# Design review: a minibinder against dihydrofolate reductase

The target is dihydrofolate reductase from Candidatus Cloacimonadota.

Target sequence: MMNSISKLPDLKLSLIVAMDRNGLIGYQNHIPWRIPEDLAYFRKKTLNHTVIMGKNTWMSLGNTLDQRVNIILTHDHNFYVPGAIVCHNVTECLQHCKPDEEVFVIGGSQIFKLFLPLISKMYITRIDAEFEGDTWFPEINWDEWELIFFEQKKSKTGYLLTISEYVRKDENWKPELPVE

Starting binder sequence: GMSQKSRREFEKELEKMTVSELLKILLEEEKSYKRLRILSEIFRRIDPDVSFIIYPKDGGWYLKLDPNYDKEYKLDKKSVGELFDELRKISRKR

Structure prediction before any mutation:
């Protein structure tokens, strides 16, 4: 698809994730914490944007996210969700993304890993606590990323939160479609 | 690159350091993700209820303290002492 490849440099794909102290992001397809400030931050950043997620993440949310274009990536060709766009590969997802509009990849772990070669910005919330779980944020090379914003605050529920934004260090970095 | 396990191990080492030691390594650390962990530990020690924001400006890094964001502190050897003196004043008033 010429349009997908030709528009890669103009696409602004970000990821947004909350994790515990050890990089945990999930337990049995659910977020193991409830922190209102994190939910509010997520909504504030993603509202009126396109979001890309895996099927399991959508199922854990239980509904499409209002006031956002919802793209669900799955290998299940019989999967259908009213009010969402279902895609079966990365290229299809990108066809629904507009140049110069920030798009948020919201998980889960396999989706973060798959889209990472396309991600130019990361929004990371770290909860300074340890939770039980079974799903972690993928390993990344932190030396490739530059911090551009950091906020630390205590949630009303007593958790110390760090909220960070990272961009690629290499000014000549270019997005790459994942293999297959 | 630093794994999640290696990042956690780094944080545990910071927990063993004094504030004076943390300030010294903060000023020497070149990797931004490590620098923010060092800052996080210092604030945890002095007053975890004081929020802060850091951001790049003019080739350096600047910090603002909650609840009063009208003053900016450059994160360098010249200004870091003033910053943490102010943090301690805010903490004592709370």
């Amino acid at each position: 698809m010429m349009n997908s490849i030709s528009k890669l440099p103009d696409l602004k794909l970000s990821l947004i994730v909350a994790m515990d102290r050890n990089g945990l992001i999930g337990y049995q397809n659910h977020i193991p914490w409830r922190i209102p400030e994190d939910l509010a931050y997520f909504r504030k950043k993603t509202l009126n944007h396109t979001v890309i997620m895996g099927k399991n993440t959508w199922m854990s949310l239980g509904n499409t996210l209002d006031q956002r274009v919802n793209i669900i990536l799955t290998h299940d060709h019989n999967f259908y969700v009213p009010g969402a766009i279902v895609c079966h590969n990365v290229t299809e997802c990108l066809q629904h993304c507009k140049p110069d509009e920030e798009v948020f990849v919201i998980g889960g772990s396999q989706i973060f890993k798959l889209f990472l070669p396309l991600i130019s910005k990361m929004y990371i919330t770290r909860i300074d606590a340890e939770f039980e779980g079974d799903t972690w944020f993928p390993e990344i090379n932190w030396d490739e990323w530059e911090l551009i914003f950091f906020e630390q605050k205590k949630s009303k529920t007593g958790y110390l939160l760090t909220i960070s934004e990272y961009v690629r260090k290499d000014e000549n970095w270019k997005p790459e479609l994942p293999v297959e | 690159g630093m794994s999640q396990k290696s990042r956690r191990e780094f944080e545990k080492e910071l927990e063993k350091m004094t504030v004076s030691e943390l300030l010294k390594i903060l000023l020497e650390e070149e990797k931004s993700y490590k620098r923010l962990r060092i800052l996080s530990e210092i604030f945890r020690r002095i007053d975890p209820d004081v929020s802060f924001i850091i951001y790049p400006k003019d080739g350096g890094w600047y910090l603002k303290l909650d609840p009063n964001y009208d003053k900016e502190y450059k994160l360098d050897k010249k200004s870091v002492g003033e910053l943490f003196d102010e943090l301690r004043k805010i903490s004592r008033k709370r």

All structures and binding outcomes described here are computed predictions, not measurements.

## 1. R7I

Once R7I is introduced into the starting design, the predicted interaction with the target strengthens. Position 7, in the binder's first helix, rests against target W142 as either arginine or isoleucine. A compact hydrophobic side chain plausibly suits the tryptophan ring better than a long, charged one. This mutant becomes the reference, the best design so far.

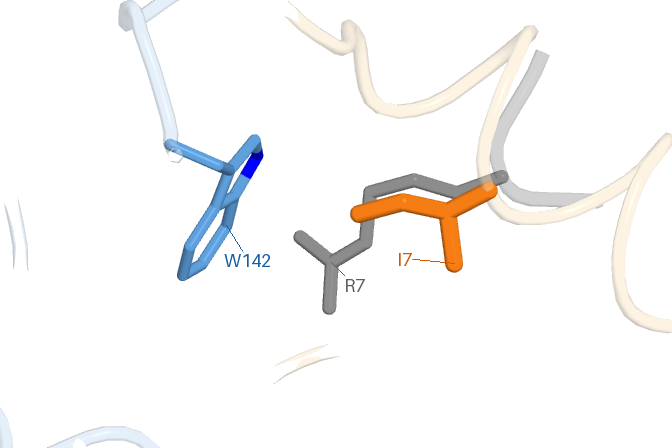
R7I beside target W142, with the old side chain in gray, the new one in orange and the target in blue. Here and below, any dashes link polar atoms that lie close in one sampled model; some don't hold up in repeat predictions, and the text doesn't count them.

## 2. G1L and S51N

Engineered into the reference, G1L and S51N loosen predicted binding. At the binder's N-terminus, glycine only grazes target N141 and D143, whereas leucine settles against N141. Binder loop position 51 lies against target K153 before and after. These contacts do not explain the loss, and neither mutation can be blamed alone. Both are dropped.

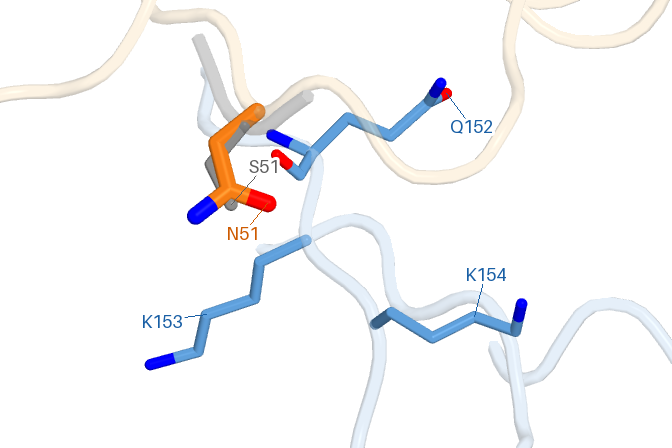
S51N with target Q152, K153 and K154.

## 3. L36A and D49N

After L36A and D49N, the binder shows a large gain in predicted affinity over the reference. In binder helix 3, L36 touches target L147 and F150, while alanine keeps only F150. At binder loop position 49, a salt bridge to target K154 becomes a hydrogen bond from a neutral amide. Binder S32 also gains a hydrogen bond to target E146.

The smaller residue may let the helix seat differently, or the amide may suit the loop better, but the effects cannot be separated. Both mutations join R7I in the reference.

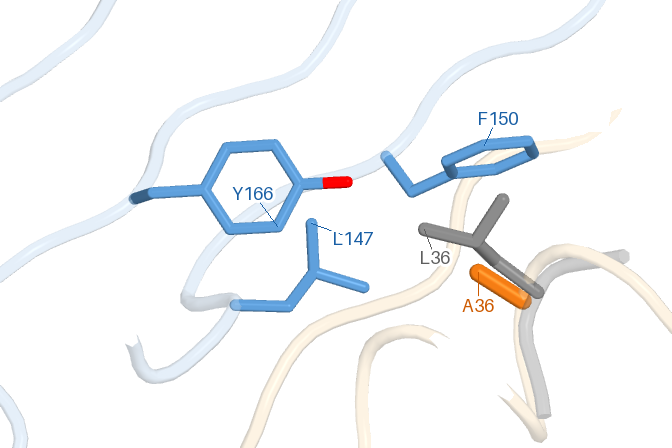
L36A with target L147, F150 and Y166.

## 4. R44G

When binding is modelled for R44G, the mutation hurts it badly. R44, in binder helix 3, forms a salt bridge with target D128; glycine loses it and only brushes target Q152. A new contact between binder M2 and target W142 does not compensate. The likely costs are the missing charge pair and glycine's tendency to destabilize helices. The reference keeps R44.

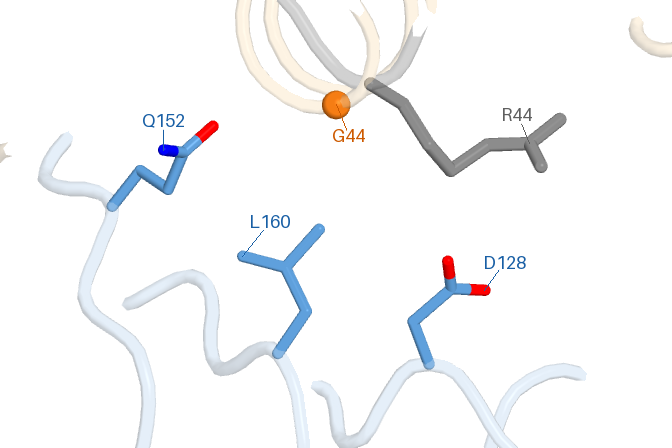
R44G with target D128, Q152 and L160.

## 5. I54F

Next to the reference, the I54F mutant is predicted to bind the target better. In the binder's first strand, I54 makes a backbone hydrogen bond with target F150 and leans on that residue. Phenylalanine retains both interactions and also reaches target L147. Its shape may fit this hydrophobic patch better than β-branched isoleucine does, though the added contact need not be the cause. I54F is carried forward.

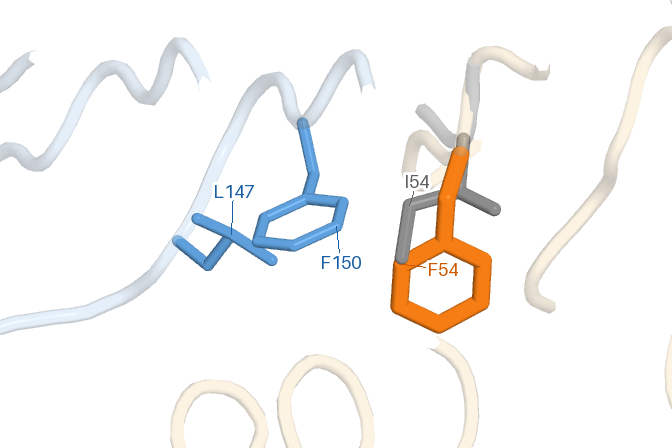
I54F with target L147 and F150.

## 6. P48V

Once P48V is introduced, the modelled interaction weakens. Proline in this binder loop barely reaches target K154 and L160, while valine sits against L160. Elsewhere, binder S32 loses its hydrogen bond to target E146, which may be incidental. Proline restricts the backbone, so its role in shaping the loop may be worth more than the added hydrophobic contact. P48 stays.

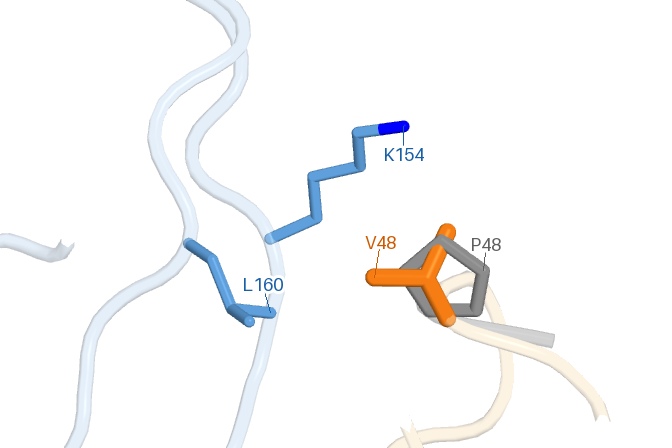
P48V with target K154 and L160.

## 7. G1M and G81K

Built into the reference together, G1M and G81K preserve predicted binding. Methionine at the binder's N-terminus turns a glancing contact with target N141 into a fuller one. Position 81, in binder helix 4, has no lasting contact with the target as either residue. The pair brings no evident benefit and is not kept.

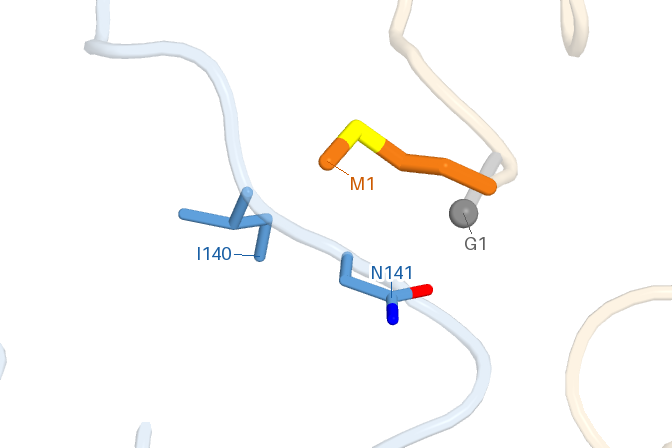
G1M with target I140 and N141.

## 8. K57R

After K57R, the binder's predicted affinity is on a par with the reference. This position in binder strand 1 makes no consistent contact with the target before or after. The exchange also conserves the positive charge, which probably helps explain the lack of effect. The reference is unchanged.

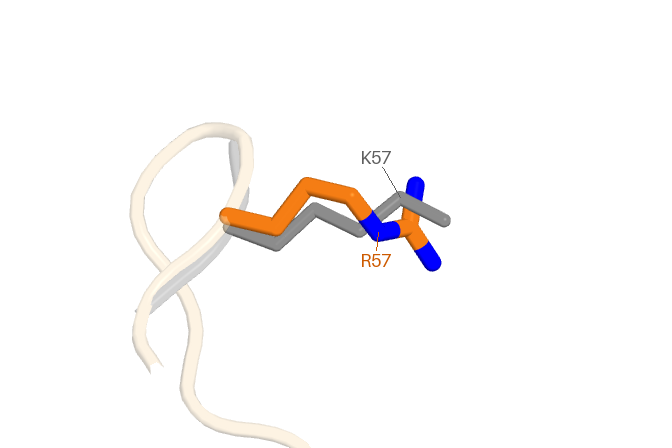
K57R, with no target residue near enough to be drawn.

## 9. S32A

Binding computed for S32A is neither helped nor hurt. S32, in binder helix 3, hydrogen-bonds to target E146 and to the backbone of target L147. Alanine gives up those bonds but still nestles against L147. Packing is also lost between binder K31 and target D143, and between binder Y33 and target Y166.

The hydroxyl appears dispensable, perhaps because its bonds to the target only replace bonds to water. This also makes the lost E146 bond an unlikely explanation for the P48V result. The reference retains serine.

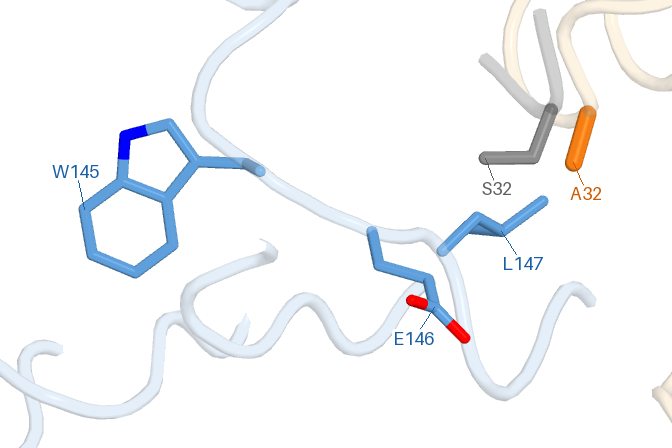
S32A with target W145, E146 and L147.

## 10. M2K

Compared with the reference, the M2K mutant is expected to bind about equally well. M2, in the binder's N-terminal loop, shares a backbone hydrogen bond with target W142, whereas lysine lies against target D143. Binder R37 gains a hydrogen bond to target T162. The terminus seems able to trade one contact for another at little cost. M2K is not adopted.

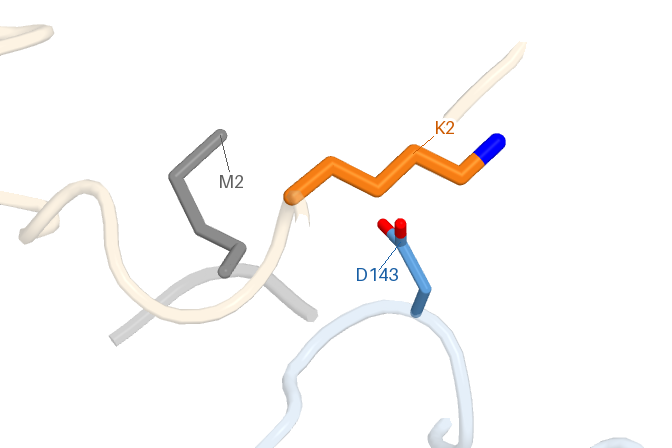
M2K near target D143, with the old binder superimposed on the new pose.

## 11. G1M

Once G1M is introduced alone, the predicted interaction persists essentially unaltered. Binder M1 again rests on target N141, which glycine only skims. A flexible hydrophobic side chain at a chain end probably gains little from a polar partner. The result also suggests that G81K hides no real effect in mutant 7. The reference keeps glycine.

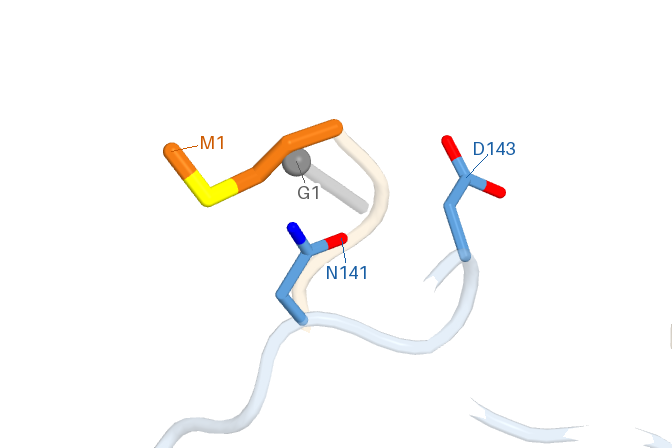
G1M with target N141 and D143.

## 12. G1M and S32A

Engineered into the reference as a pair, G1M and S32A leave modelled binding about where it is. Binder M1 meets target N141, while binder A32 stays against target L147 without serine's hydrogen bonds to E146 and the L147 backbone. Binder K31 loses its packing against target D143. Each mutation is neutral alone, and together they show no sign of cooperating. Neither is carried forward.

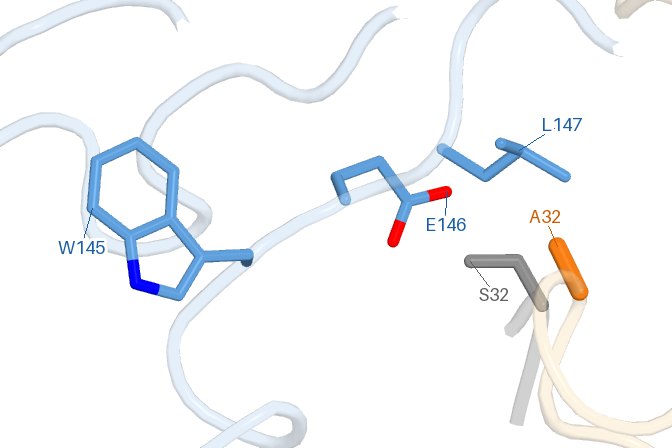
S32A in the double mutant, with target W145, E146 and L147.

## 13. K31R

After K31R, the binder roughly matches the reference in computed affinity. Lysine and arginine at this binder loop position both form a salt bridge with target D143, and binder Y33 gains packing against the same aspartate. Either positive side chain appears to serve. K31 remains in the reference.

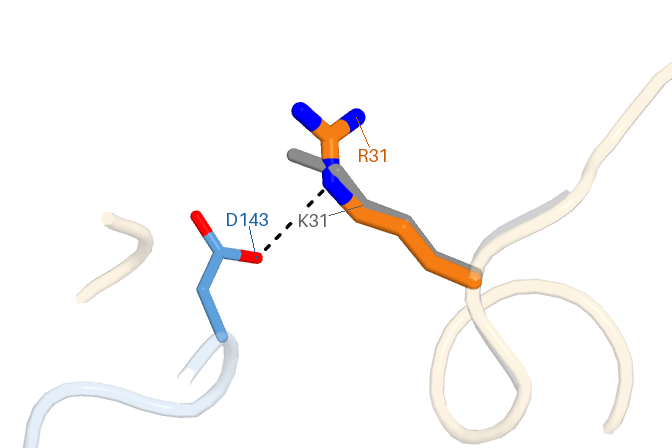
K31R with target D143.

## 14. F43S

Binding is modelled for F43S, which hurts it severely. F43, in binder helix 3, hardly touches target Q152, and serine actually contacts it more fully. Elsewhere, binder G1 gains a backbone hydrogen bond to target N141, and binder S32 and L39 come to rest on target E146 and F150, respectively. Target W142 loses both its backbone bond with binder M2 and its contact with binder I7, and binder R8 no longer lies against target R21.

Such scattered changes suggest that phenylalanine supports the binder's own fold, holding its helices in position in a way that a small polar residue cannot. F43 stays.

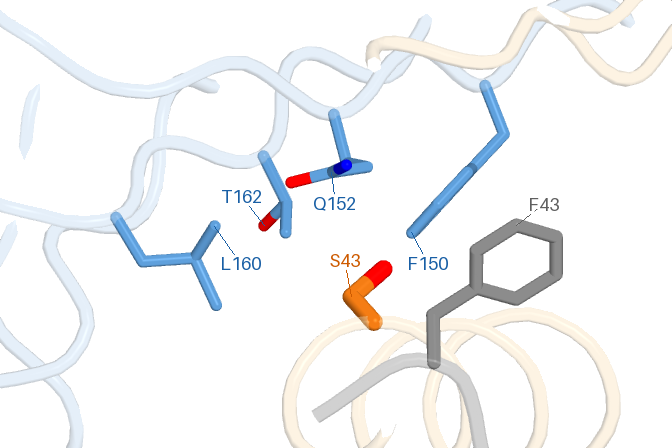
F43S with target F150, Q152, L160 and T162.

## 15. A36I

Next to the reference, the A36I mutant binds about equally well in the prediction. Both residues at this site in binder helix 3 contact target F150. Packing against target D143 is gained by binder Y33 and lost by binder K31, while the hydrogen bonds from binder M2 to target W142 and from binder S32 to target E146 disappear.

Since a larger side chain is tolerated, small size at position 36 is unlikely to be the whole explanation for mutant 3. The reference keeps alanine.

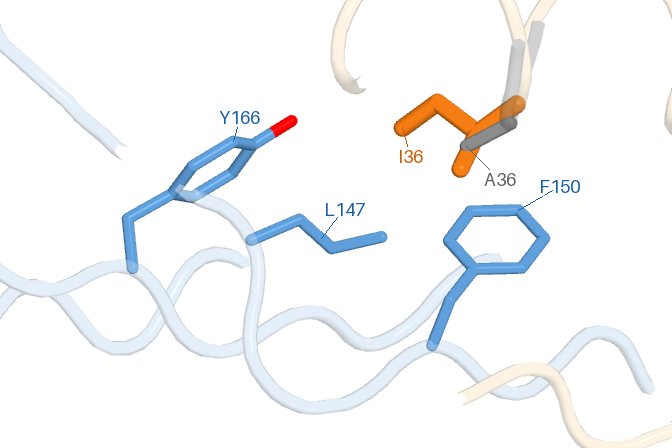
A36I with target L147, F150 and Y166.

## 16. F54L

With F54L introduced, the predicted interaction holds steady. Leucine in binder strand 1 keeps the backbone hydrogen bond and packing with target F150, but no longer reaches target L147. That contact therefore seems unnecessary for the gain from I54F. Leucine and isoleucine have the same partners here, so contacts do not explain why only leucine matches phenylalanine; the absence of β-branching is one possibility. F54 is retained.

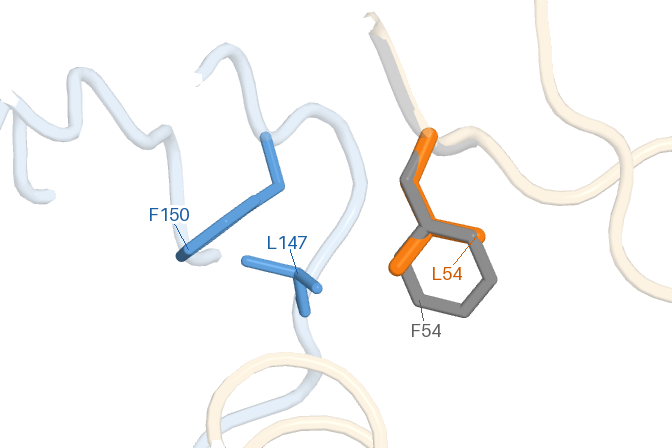
F54L with target L147 and F150.

## The final design

The best design is mutant 5, which carries R7I, L36A, D49N and I54F. It is predicted to bind far better than the starting design, and its interface is modelled with confidence.

Final binder sequence: GMSQKSIREFEKELEKMTVSELLKILLEEEKSYKRARILSEIFRRIDPNVSFIFYPKDGGWYLKLDPNYDKEYKLDKKSVGELFDELRKISRKR

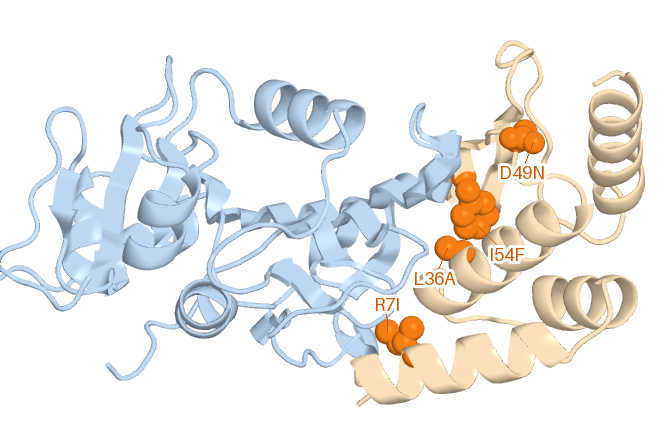
The whole final complex, with the target in pale blue, the binder in pale orange and the side chains that differ from the start as orange spheres.

## What this target wants from a binder

The predictions favor a binder that pairs a strand with the target's own and covers the neighboring hydrophobic side chains. Binder F52 and F54 make backbone hydrogen bonds with target Q152 and F150, respectively, while binder A36, I53, P56 and W61 help cover target L147 through E151. Binder position 54 does better with phenylalanine than isoleucine, and leucine serves about as well as phenylalanine. Position 36 accepts alanine or isoleucine. Binder N49, facing target K154, is favored as part of a pair with L36A.

At target W142, the predictions prefer hydrophobic isoleucine to arginine at binder position 7. Salt bridges link binder R8, E11, K31 and R44 to target E130, R126, D143 and D128, respectively. The case for keeping R44 is strongest, although its only tested replacement is glycine. Binder position 31 takes lysine or arginine, and R8 and E11 are untested.

The changes to avoid are those that probably undermine the binder's shape or its charge pairing: R44G and F43S above all, and also P48V. F43 and P48 matter in the predictions despite scarcely touching the target. The G1L and S51N combination is also disfavored. The other substitutions tried at binder positions 1, 2, 32, 57 and 81 are tolerated but offer no predicted gain.